# Mutating a nanobody against a DUF4911 protein

The target is a DUF4911 domain-containing protein from Bacillota.

Target sequence, possibly one domain of the protein: MTDMIRIRVNSQDINYINRIMEGYEHLGVVTTVNKEEGVLAIRVTPDTRREVETILNHLPVSFQFV

Starting nanobody, numbered sequentially along the chain: QVQLVESGGGVVQPGRSLRLSCAASGSVSNIIFMGWYRQAPGKQRELVASIDSPVGRTNYADSVKGRFTISRDNSKNTMYLQMNSLKPEDTAVYYCYALAYFRDSSGRHRVYEYWGQGTQVTVSS

The two are predicted to dock like this:
């Protein structure tokens, strides 16, 4: 079963988040939904959702769940 | 597993410097994020500085910007906190922290938090 985590970030932080998650694609895969609005979707599983949220909350970026 | 051992704390006068070290051992290639937290008596533990492993982006609490510098020596698996222009309000126990990524015994992907035992920094006359 696949879950989505949707976040809005400053558009300048999109590349940073992509680079961080590239090392952890087995936890979650990032897709840019709207580059101008800074909307990203991260495809996770029920087993990895908490782990991905923990990683996101440690990053030095402002984001909102959307 | 990851083990963290801090060193470098002590008692110093205001305006002086200290350098904290955190030696990481074990499965260090799995570390996502390392940082320093501090806790003064009666206060909540707060983030002081951090550095991520994949990119190397640093972050600092506003109260230490321009005075503290976090760095990493990958050849020694050691993170440093250079603390300059120390003030009495920097007095706290400083903890090394790591977030690391492992598979558990059932094969599931998990992130784990690791803490050092802390090192005391005291800034007073």
């Amino acid at each position: 079963m696949t879950d989505m985590i949707r976040i809005r970030v400053n558009s300048q932080d999109i590349n940073y988040i992509n680079r961080i998650m590239e090392g952890y694609e087995h936890l979650g895969v990032v897709t840019t939904v709207n580059k101008e609005e800074g909307v990203l979707a991260i495809r996770v599983t029920p087993d990895t959702r908490r782990e991905v949220e923990t990683i996101l909350n440690h990053l030095p970026v402002s984001f909102q769940f959307v | 597993q990851v083990q963290l051992v801090e060193s470098g704390g002590g008692v110093v006068q205001p305006g002086r410097s200290l350098r904290l070290s955190c030696a990481a051992s074990g499965s260090v290639s799995n570390i996502i994020f390392m940082g320093w937290y501090r806790q003064a008596p009666g206060k909540q533990r707060e983030l002081v500085a951090s550095i991520d492993s994949p990119v190397g982006r640093t972050n600092y609490a506003d109260s230490v910007k321009g005075r503290f510098t976090i760095s990493r020596d990958n050849s020694k698996n050691t993170m440093y906190l250079q603390m300059n222009s120390l003030k009495p309000e920097d007095t706290a126990v400083y903890y090394c922290y790591a977030l690391a990524y492992f598979r558990d015994s059932s094969g599931r992907h998990r992130v784990y938090e690791y803490w050092g035992q802390g090192t005391q920094v005291t800034v007073s006359s």

All structures and binding effects here are computational predictions, with no experimental measurements behind them.

## N30->I

Problem: Binder N30, in CDR1, has no lasting contact with the target. Does N30->I compromise recognition?

Solution: Yes, predicted recognition is compromised. The mutant cannot be placed reliably on the target, and since the asparagine has no contact to lose, the contacts do not explain why. The starting sequence remains the working design.

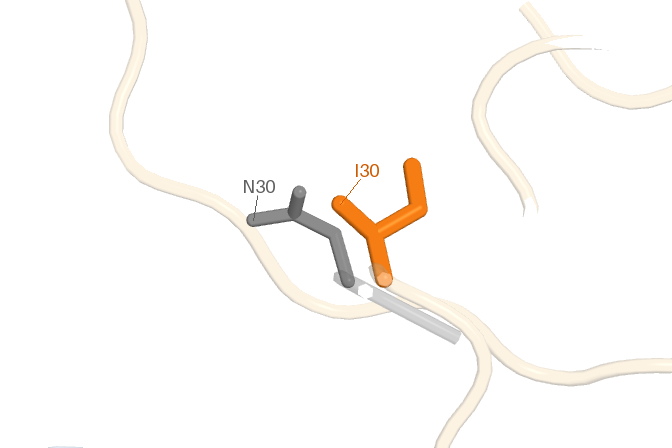
N30->I has no target residue near enough to draw; close-ups show old side chains in gray, new ones in orange and target residues in blue. In every panel, a dashed line is a polar contact in that particular model; the description keeps to bonds found in a majority of the models.

## V111->R

Problem: Binder V111, in CDR3, rests against the target's helical E51 and T54, and its backbone hydrogen-bonds to E51. Is V111->R a favourable change for binding?

Solution: No, it is predicted to be highly unfavourable, and no dependable binding arrangement emerges. Arginine could in principle pair with a glutamate, but it is probably too long and polar for a spot that suits compact valine. The mutation is dropped.

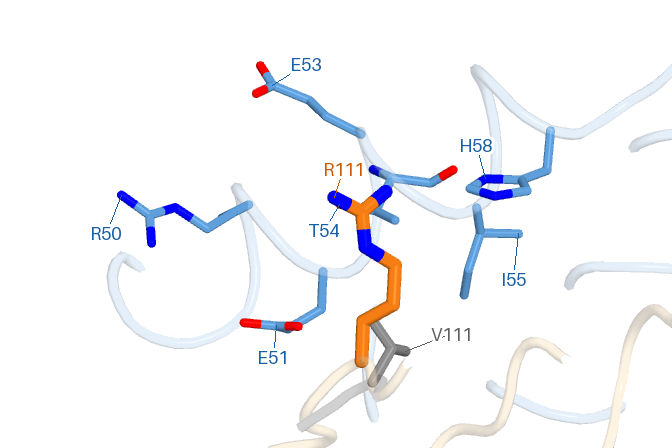
V111->R, laid onto the earlier design's pose, with target R50, E51, E53, T54, I55 and H58.

## F33->P

Problem: Binder F33, in CDR1, lies against target H58. Can you tell whether F33->P compromises binding?

Solution: Yes, predicted binding is compromised, and the mutant's position on the target is uncertain. Proline removes the aromatic ring and restricts the backbone, either of which could unsettle the fit against the histidine. F33 stays.

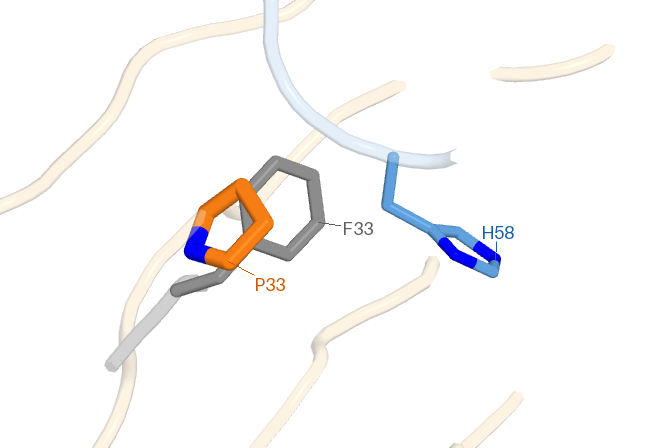
F33->P beside target H58.

## Y112->E

Problem: Binder Y112, in CDR3, makes no consistent target contact. Does Y112->E compromise recognition?

Solution: No, predicted recognition improves. The glutamate also stays clear of the target, but nearby binder H109 gains contact with target T48. The benefit may be indirect, through a change in how CDR3 sits. This mutant becomes the working design.

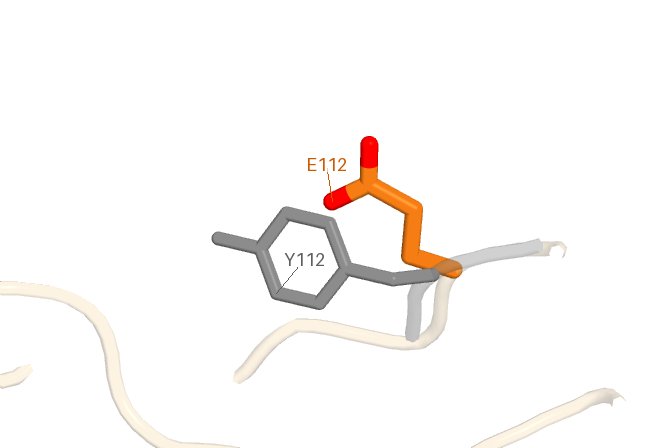
Y112->E, with no target residue near enough to draw.

## Y97->G, Y101->D and R110->L

Problem: In the binder's CDR3, Y97 leans on and hydrogen-bonds to target H58. Y101 hydrogen-bonds to target H26 and touches both it and L27, while R110 grazes target E51. Could you say whether Y97->G, Y101->D and R110->L together favour binding?

Solution: No, the combination is predicted to be very unfavourable, leaving no trustworthy model of the complex. Losing the aromatic rings and putting a charge beside the target's leucine may both be costly, but the mutations cannot be judged separately. None is kept.

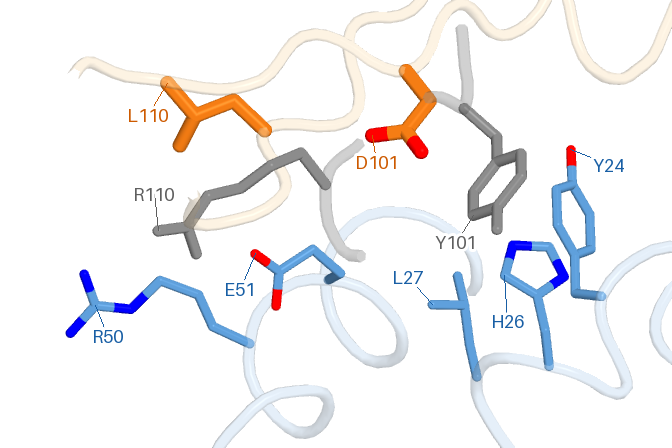
Y101->D and R110->L with target Y24, H26, L27, R50 and E51.

## S53->V, Y97->S and R110->K

Problem: Binder S53, in CDR2, has no regular target contact. Binder Y97 still touches and hydrogen-bonds to target H58, and R110 brushes target E51. Do S53->V, Y97->S and R110->K compromise binding?

Solution: They don't; they are predicted to strengthen it. Neither V53 nor S97 holds a contact with the target, and K110 skims E51 much as arginine does. Binder E113 now hydrogen-bonds to target H58, perhaps making up for the missing tyrosine. Y97 is therefore dispensable in this setting, although no single mutation can claim the gain. All three enter the working design.

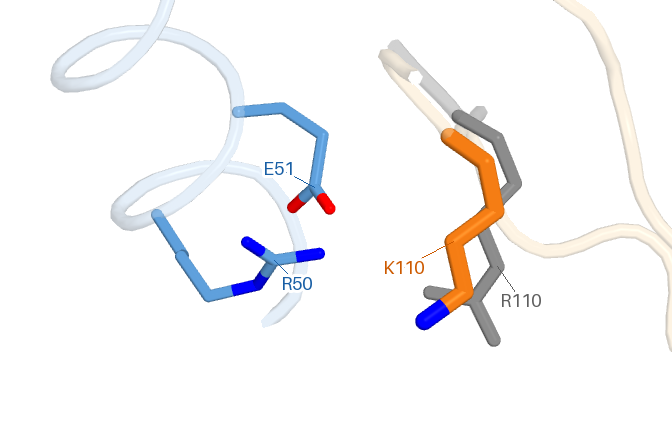
R110->K near target R50 and E51.

## V55->S

Problem: Binder V55, in CDR2, nestles against Y16, R19 and I20 on a target helix. Does V55->S compromise recognition?

Solution: Yes, recognition is predicted to suffer. Serine loses hold of these residues, and the surrounding contacts shift. Binder D52 and P54 leave target I20, and binder I32 leaves target I55. Meanwhile binder F33 picks up target I55 and P60, and D52 also reaches P60.

Valine's methyl groups probably anchor CDR2 on this largely nonpolar patch in a way that small, polar serine cannot. V55 is retained.

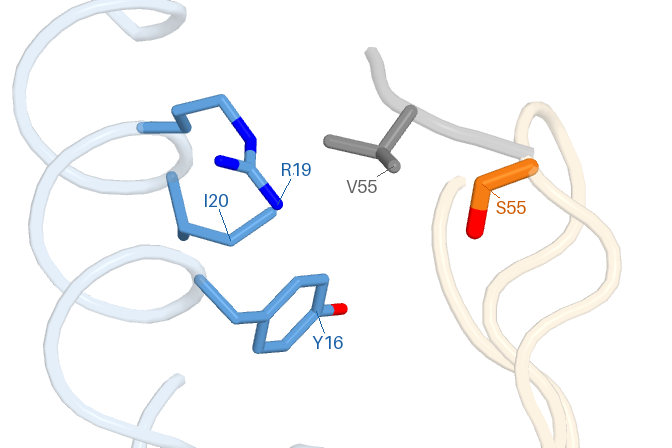
V55->S with target Y16, R19 and I20.

## F33->E, L99->M and R108->T

Problem: Binder F33 contacts target H58 and L59. In CDR3, binder L99 sits against target T54, I55 and H58, while R108 only just reaches target D47. Would F33->E, L99->M and R108->T be a favourable set of changes?

Solution: No, the prediction is strongly unfavourable, with no convincing placement of the nanobody. A charged glutamate replacing a ring beside the target's leucine is a plausible cause, though the other mutations may contribute. The working design is unchanged.

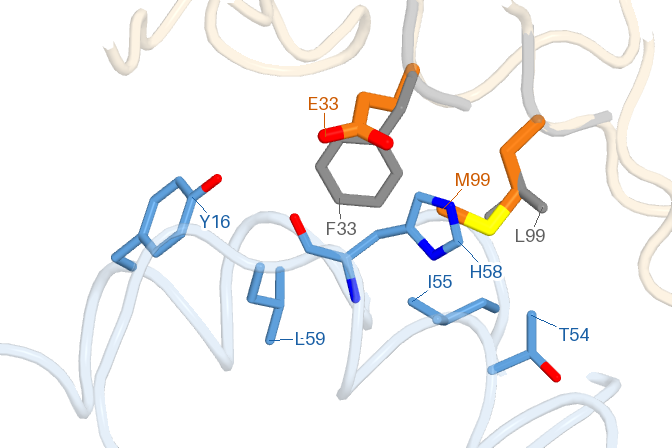
F33->E and L99->M, laid onto the earlier design's pose, with target Y16, T54, I55, H58 and L59.

## R108->K

Problem: Binder R108 makes only glancing contact with D47, in a target loop. Can you tell whether R108->K compromises binding?

Solution: No, predicted binding is intact and about the same. Lysine keeps both the positive charge and the faint contact with D47, so this peripheral position seems to accept either basic side chain. With no clear gain, the working design keeps R108.

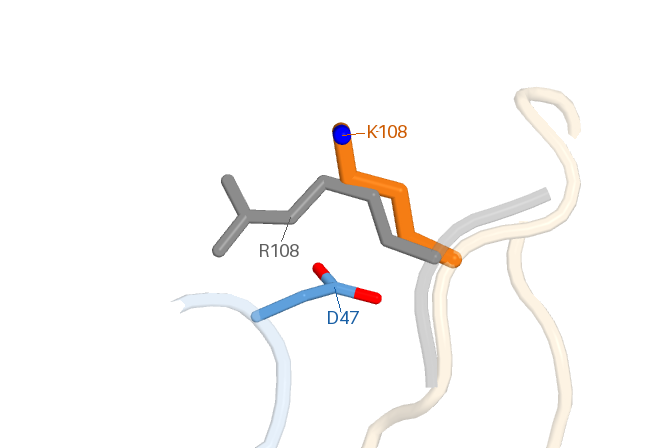
R108->K near target D47.

## D52->L

Problem: Binder D52, in CDR2, hydrogen-bonds to target Y16 and lies against both Y16 and I20. Does D52->L compromise recognition?

Solution: Yes, predicted recognition is severely compromised, and the model finds no secure way to seat the mutant. Leucine might seem suited to these nonpolar neighbours, but its side chain cannot accept a hydrogen bond. The aspartate's interaction with Y16 probably matters more than added hydrophobic surface. D52 stays.

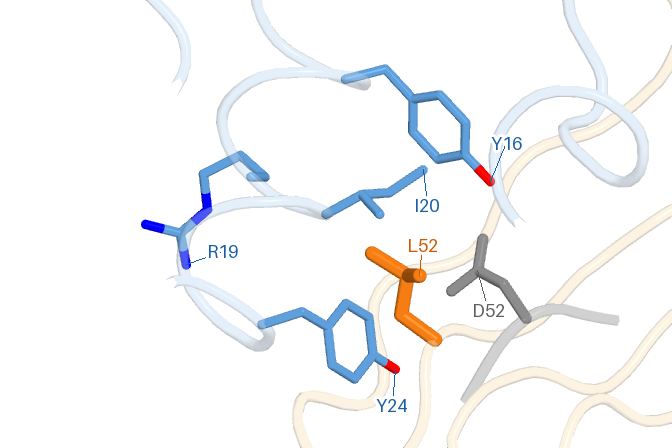
D52->L with target Y16, R19, I20 and Y24.

## R57->S, H109->K and V111->Q

Problem: Binder R57, in CDR2, forms a salt bridge with target D13 and lies along Y16 and P60. Binder H109 touches target H26, L27 and T48, and V111 meets target E51, T54 and I55. Could you say whether R57->S, H109->K and V111->Q favour binding?

Solution: No, they are predicted to be very unfavourable, and how the mutant would sit is unclear. Serine cannot form the salt bridge, lysine lacks histidine's flat ring, and glutamine puts a longer polar group in valine's place. Any of these could be responsible, and all are discarded.

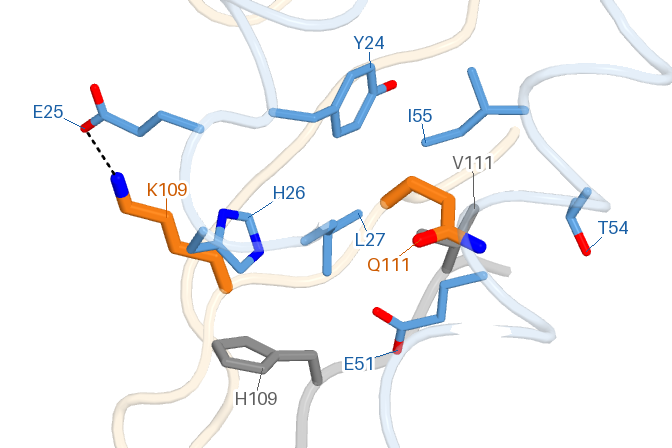
V111->Q and H109->K with target Y24, E25, H26, L27, E51, T54 and I55.

## I31->F, Y101->V and V111->K

Problem: Binder I31, in CDR1, grazes target Y24. Binder Y101 rests on target H26 and L27, and V111 on target E51, T54 and I55. Do I31->F, Y101->V and V111->K compromise binding?

Solution: Yes, predicted binding is badly compromised, with no reliable arrangement of the complex. Like arginine and glutamine, lysine is a long polar replacement for V111, which again suggests a need for compact nonpolar contact. Only arginine is tested alone, however, and the other mutations here may share the blame. The mutant is set aside.

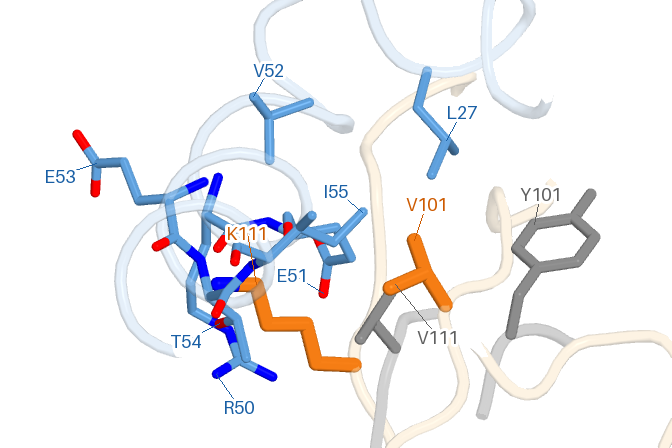
V111->K and Y101->V, laid onto the earlier design's pose, with target L27, R50, E51, V52, E53, T54 and I55.

## F33->Y, L99->S and R108->H

Problem: Binder F33 touches target H58 and L59, binder L99 covers target T54, I55 and H58, and binder R108 brushes target D47. Do F33->Y, L99->S and R108->H compromise recognition?

Solution: Yes, predicted recognition falls sharply, and the nanobody's placement becomes doubtful. Serine would give up much of leucine's contact with the helix, and tyrosine's added hydroxyl may fit poorly at position 33. Neither explanation is tested in isolation, and none of the mutations carries forward.

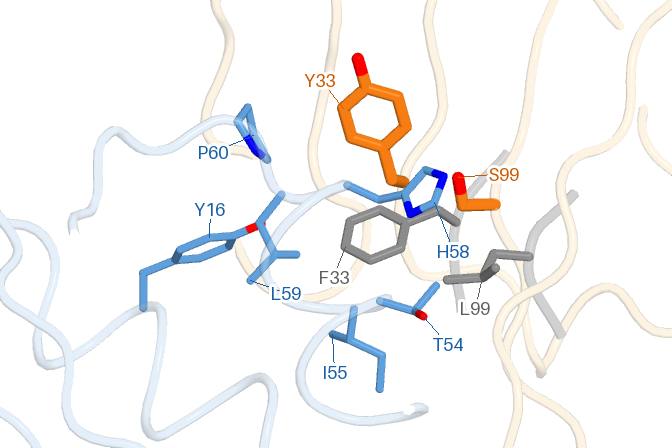
F33->Y and L99->S with target Y16, T54, I55, H58, L59 and P60.

## Y101->F

Problem: Binder Y101 sits against target H26 and L27. Is Y101->F a favourable change for binding?

Solution: No, it is predicted to be unfavourable. Phenylalanine keeps target H26 but trades L27 for Y24, and the backbone of binder V111 regains its hydrogen bond to target E51. These contacts do not clearly explain the decline. The hydroxyl may help position the ring, since Y101 hydrogen-bonds to H26 in an earlier working design. Tyrosine is kept.

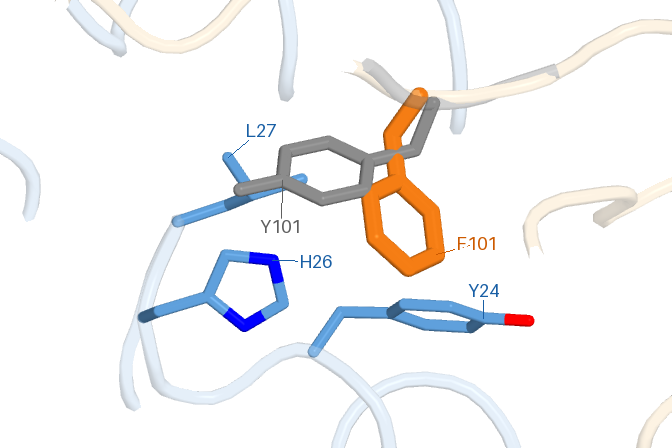
Y101->F with target Y24, H26 and L27.

## D52->S

Problem: Binder D52 touches target Y16 and I20 and hydrogen-bonds to Y16. Can you tell whether D52->S compromises binding?

Solution: Yes, predicted binding is greatly weakened, and no credible placement is found. Serine can form hydrogen bonds, but it is shorter and uncharged. Together with the leucine result, this suggests that the site needs the reach or charge of aspartate's carboxylate. D52 remains.

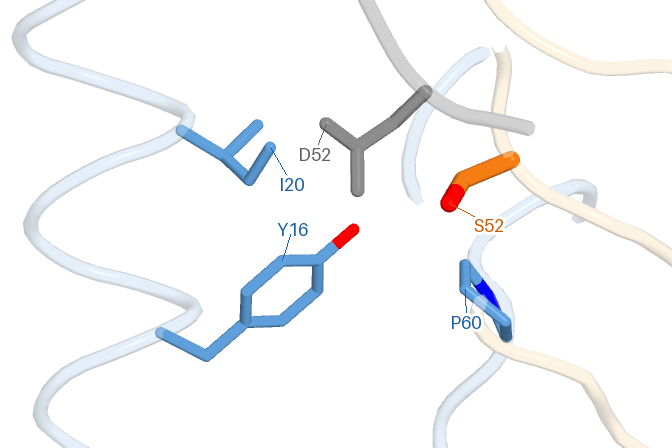
D52->S with target Y16, I20 and P60.

## N30->I

Problem: The working design now carries S53->V, Y97->S, R110->K and Y112->E, and binder N30 still has no lasting target contact. Does N30->I compromise recognition in this background?

Solution: No, predicted recognition improves. Isoleucine settles against target Y24, whose ring offers a good surface for a branched nonpolar side chain. Binder Y101 also reaches Y24, binder R103 forms a salt bridge with target E25, and binder H109 touches E25. In exchange, Y101 and H109 leave target H26, and binder V55 leaves target I20.

The same mutation fares worse in the starting sequence, so the intervening changes probably let the loops accommodate it. This mutant becomes the working design.

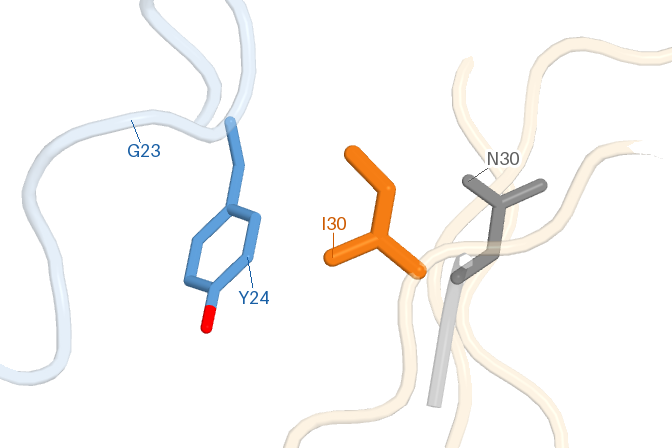
N30->I with target G23 and Y24.

## The final design

The best design carries N30->I, S53->V, Y97->S, R110->K and Y112->E. Its predicted binding is far better than that of the starting nanobody, and its interface is modelled with confidence.

Final sequence: QVQLVESGGGVVQPGRSLRLSCAASGSVSIIIFMGWYRQAPGKQRELVASIDVPVGRTNYADSVKGRFTISRDNSKNTMYLQMNSLKPEDTAVYYCSALAYFRDSSGRHKVEEYWGQGTQVTVSS

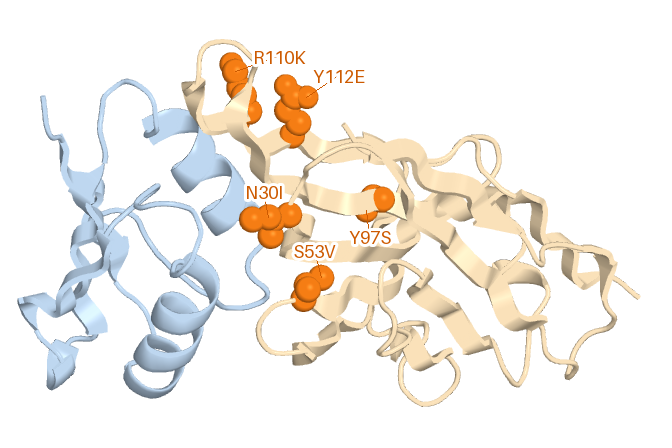
The whole final complex, with the target in pale blue, the binder in pale orange and side chains that differ from the start as orange spheres.

## What this target wants from a binder

On the target helix bearing Y16, the predictions favor aspartate at binder position 52 to hydrogen-bond to that tyrosine, with nonpolar V55 alongside. Binder R57 adds a salt bridge to target D13, though it is never tested alone.

Along the target helix from E51 to H58, they favor hydrophobic binder residues: aromatic F33, aliphatic L99 and compact V111. The evidence for L99 comes only from combined mutations. Binder E113 supplies a hydrogen bond to target H58 in a design that lacks Y97.

Around target Y24, they favor tyrosine at binder position 101, which in the final model touches target Y24 and L27 and hydrogen-bonds to the Y24 backbone. Isoleucine at binder position 30 helps in the later background, where binder R103 also pairs with target E25. At the edge of the interface, binder position 108 accepts arginine or lysine.

The predictions argue against replacing binder D52 with leucine or serine, V55 with serine, F33 with proline, Y101 with phenylalanine, or V111 with a long polar residue. They also caution against dismissing positions that lack target contact, since mutations at binder positions 30 and 112 both change the modelled binding.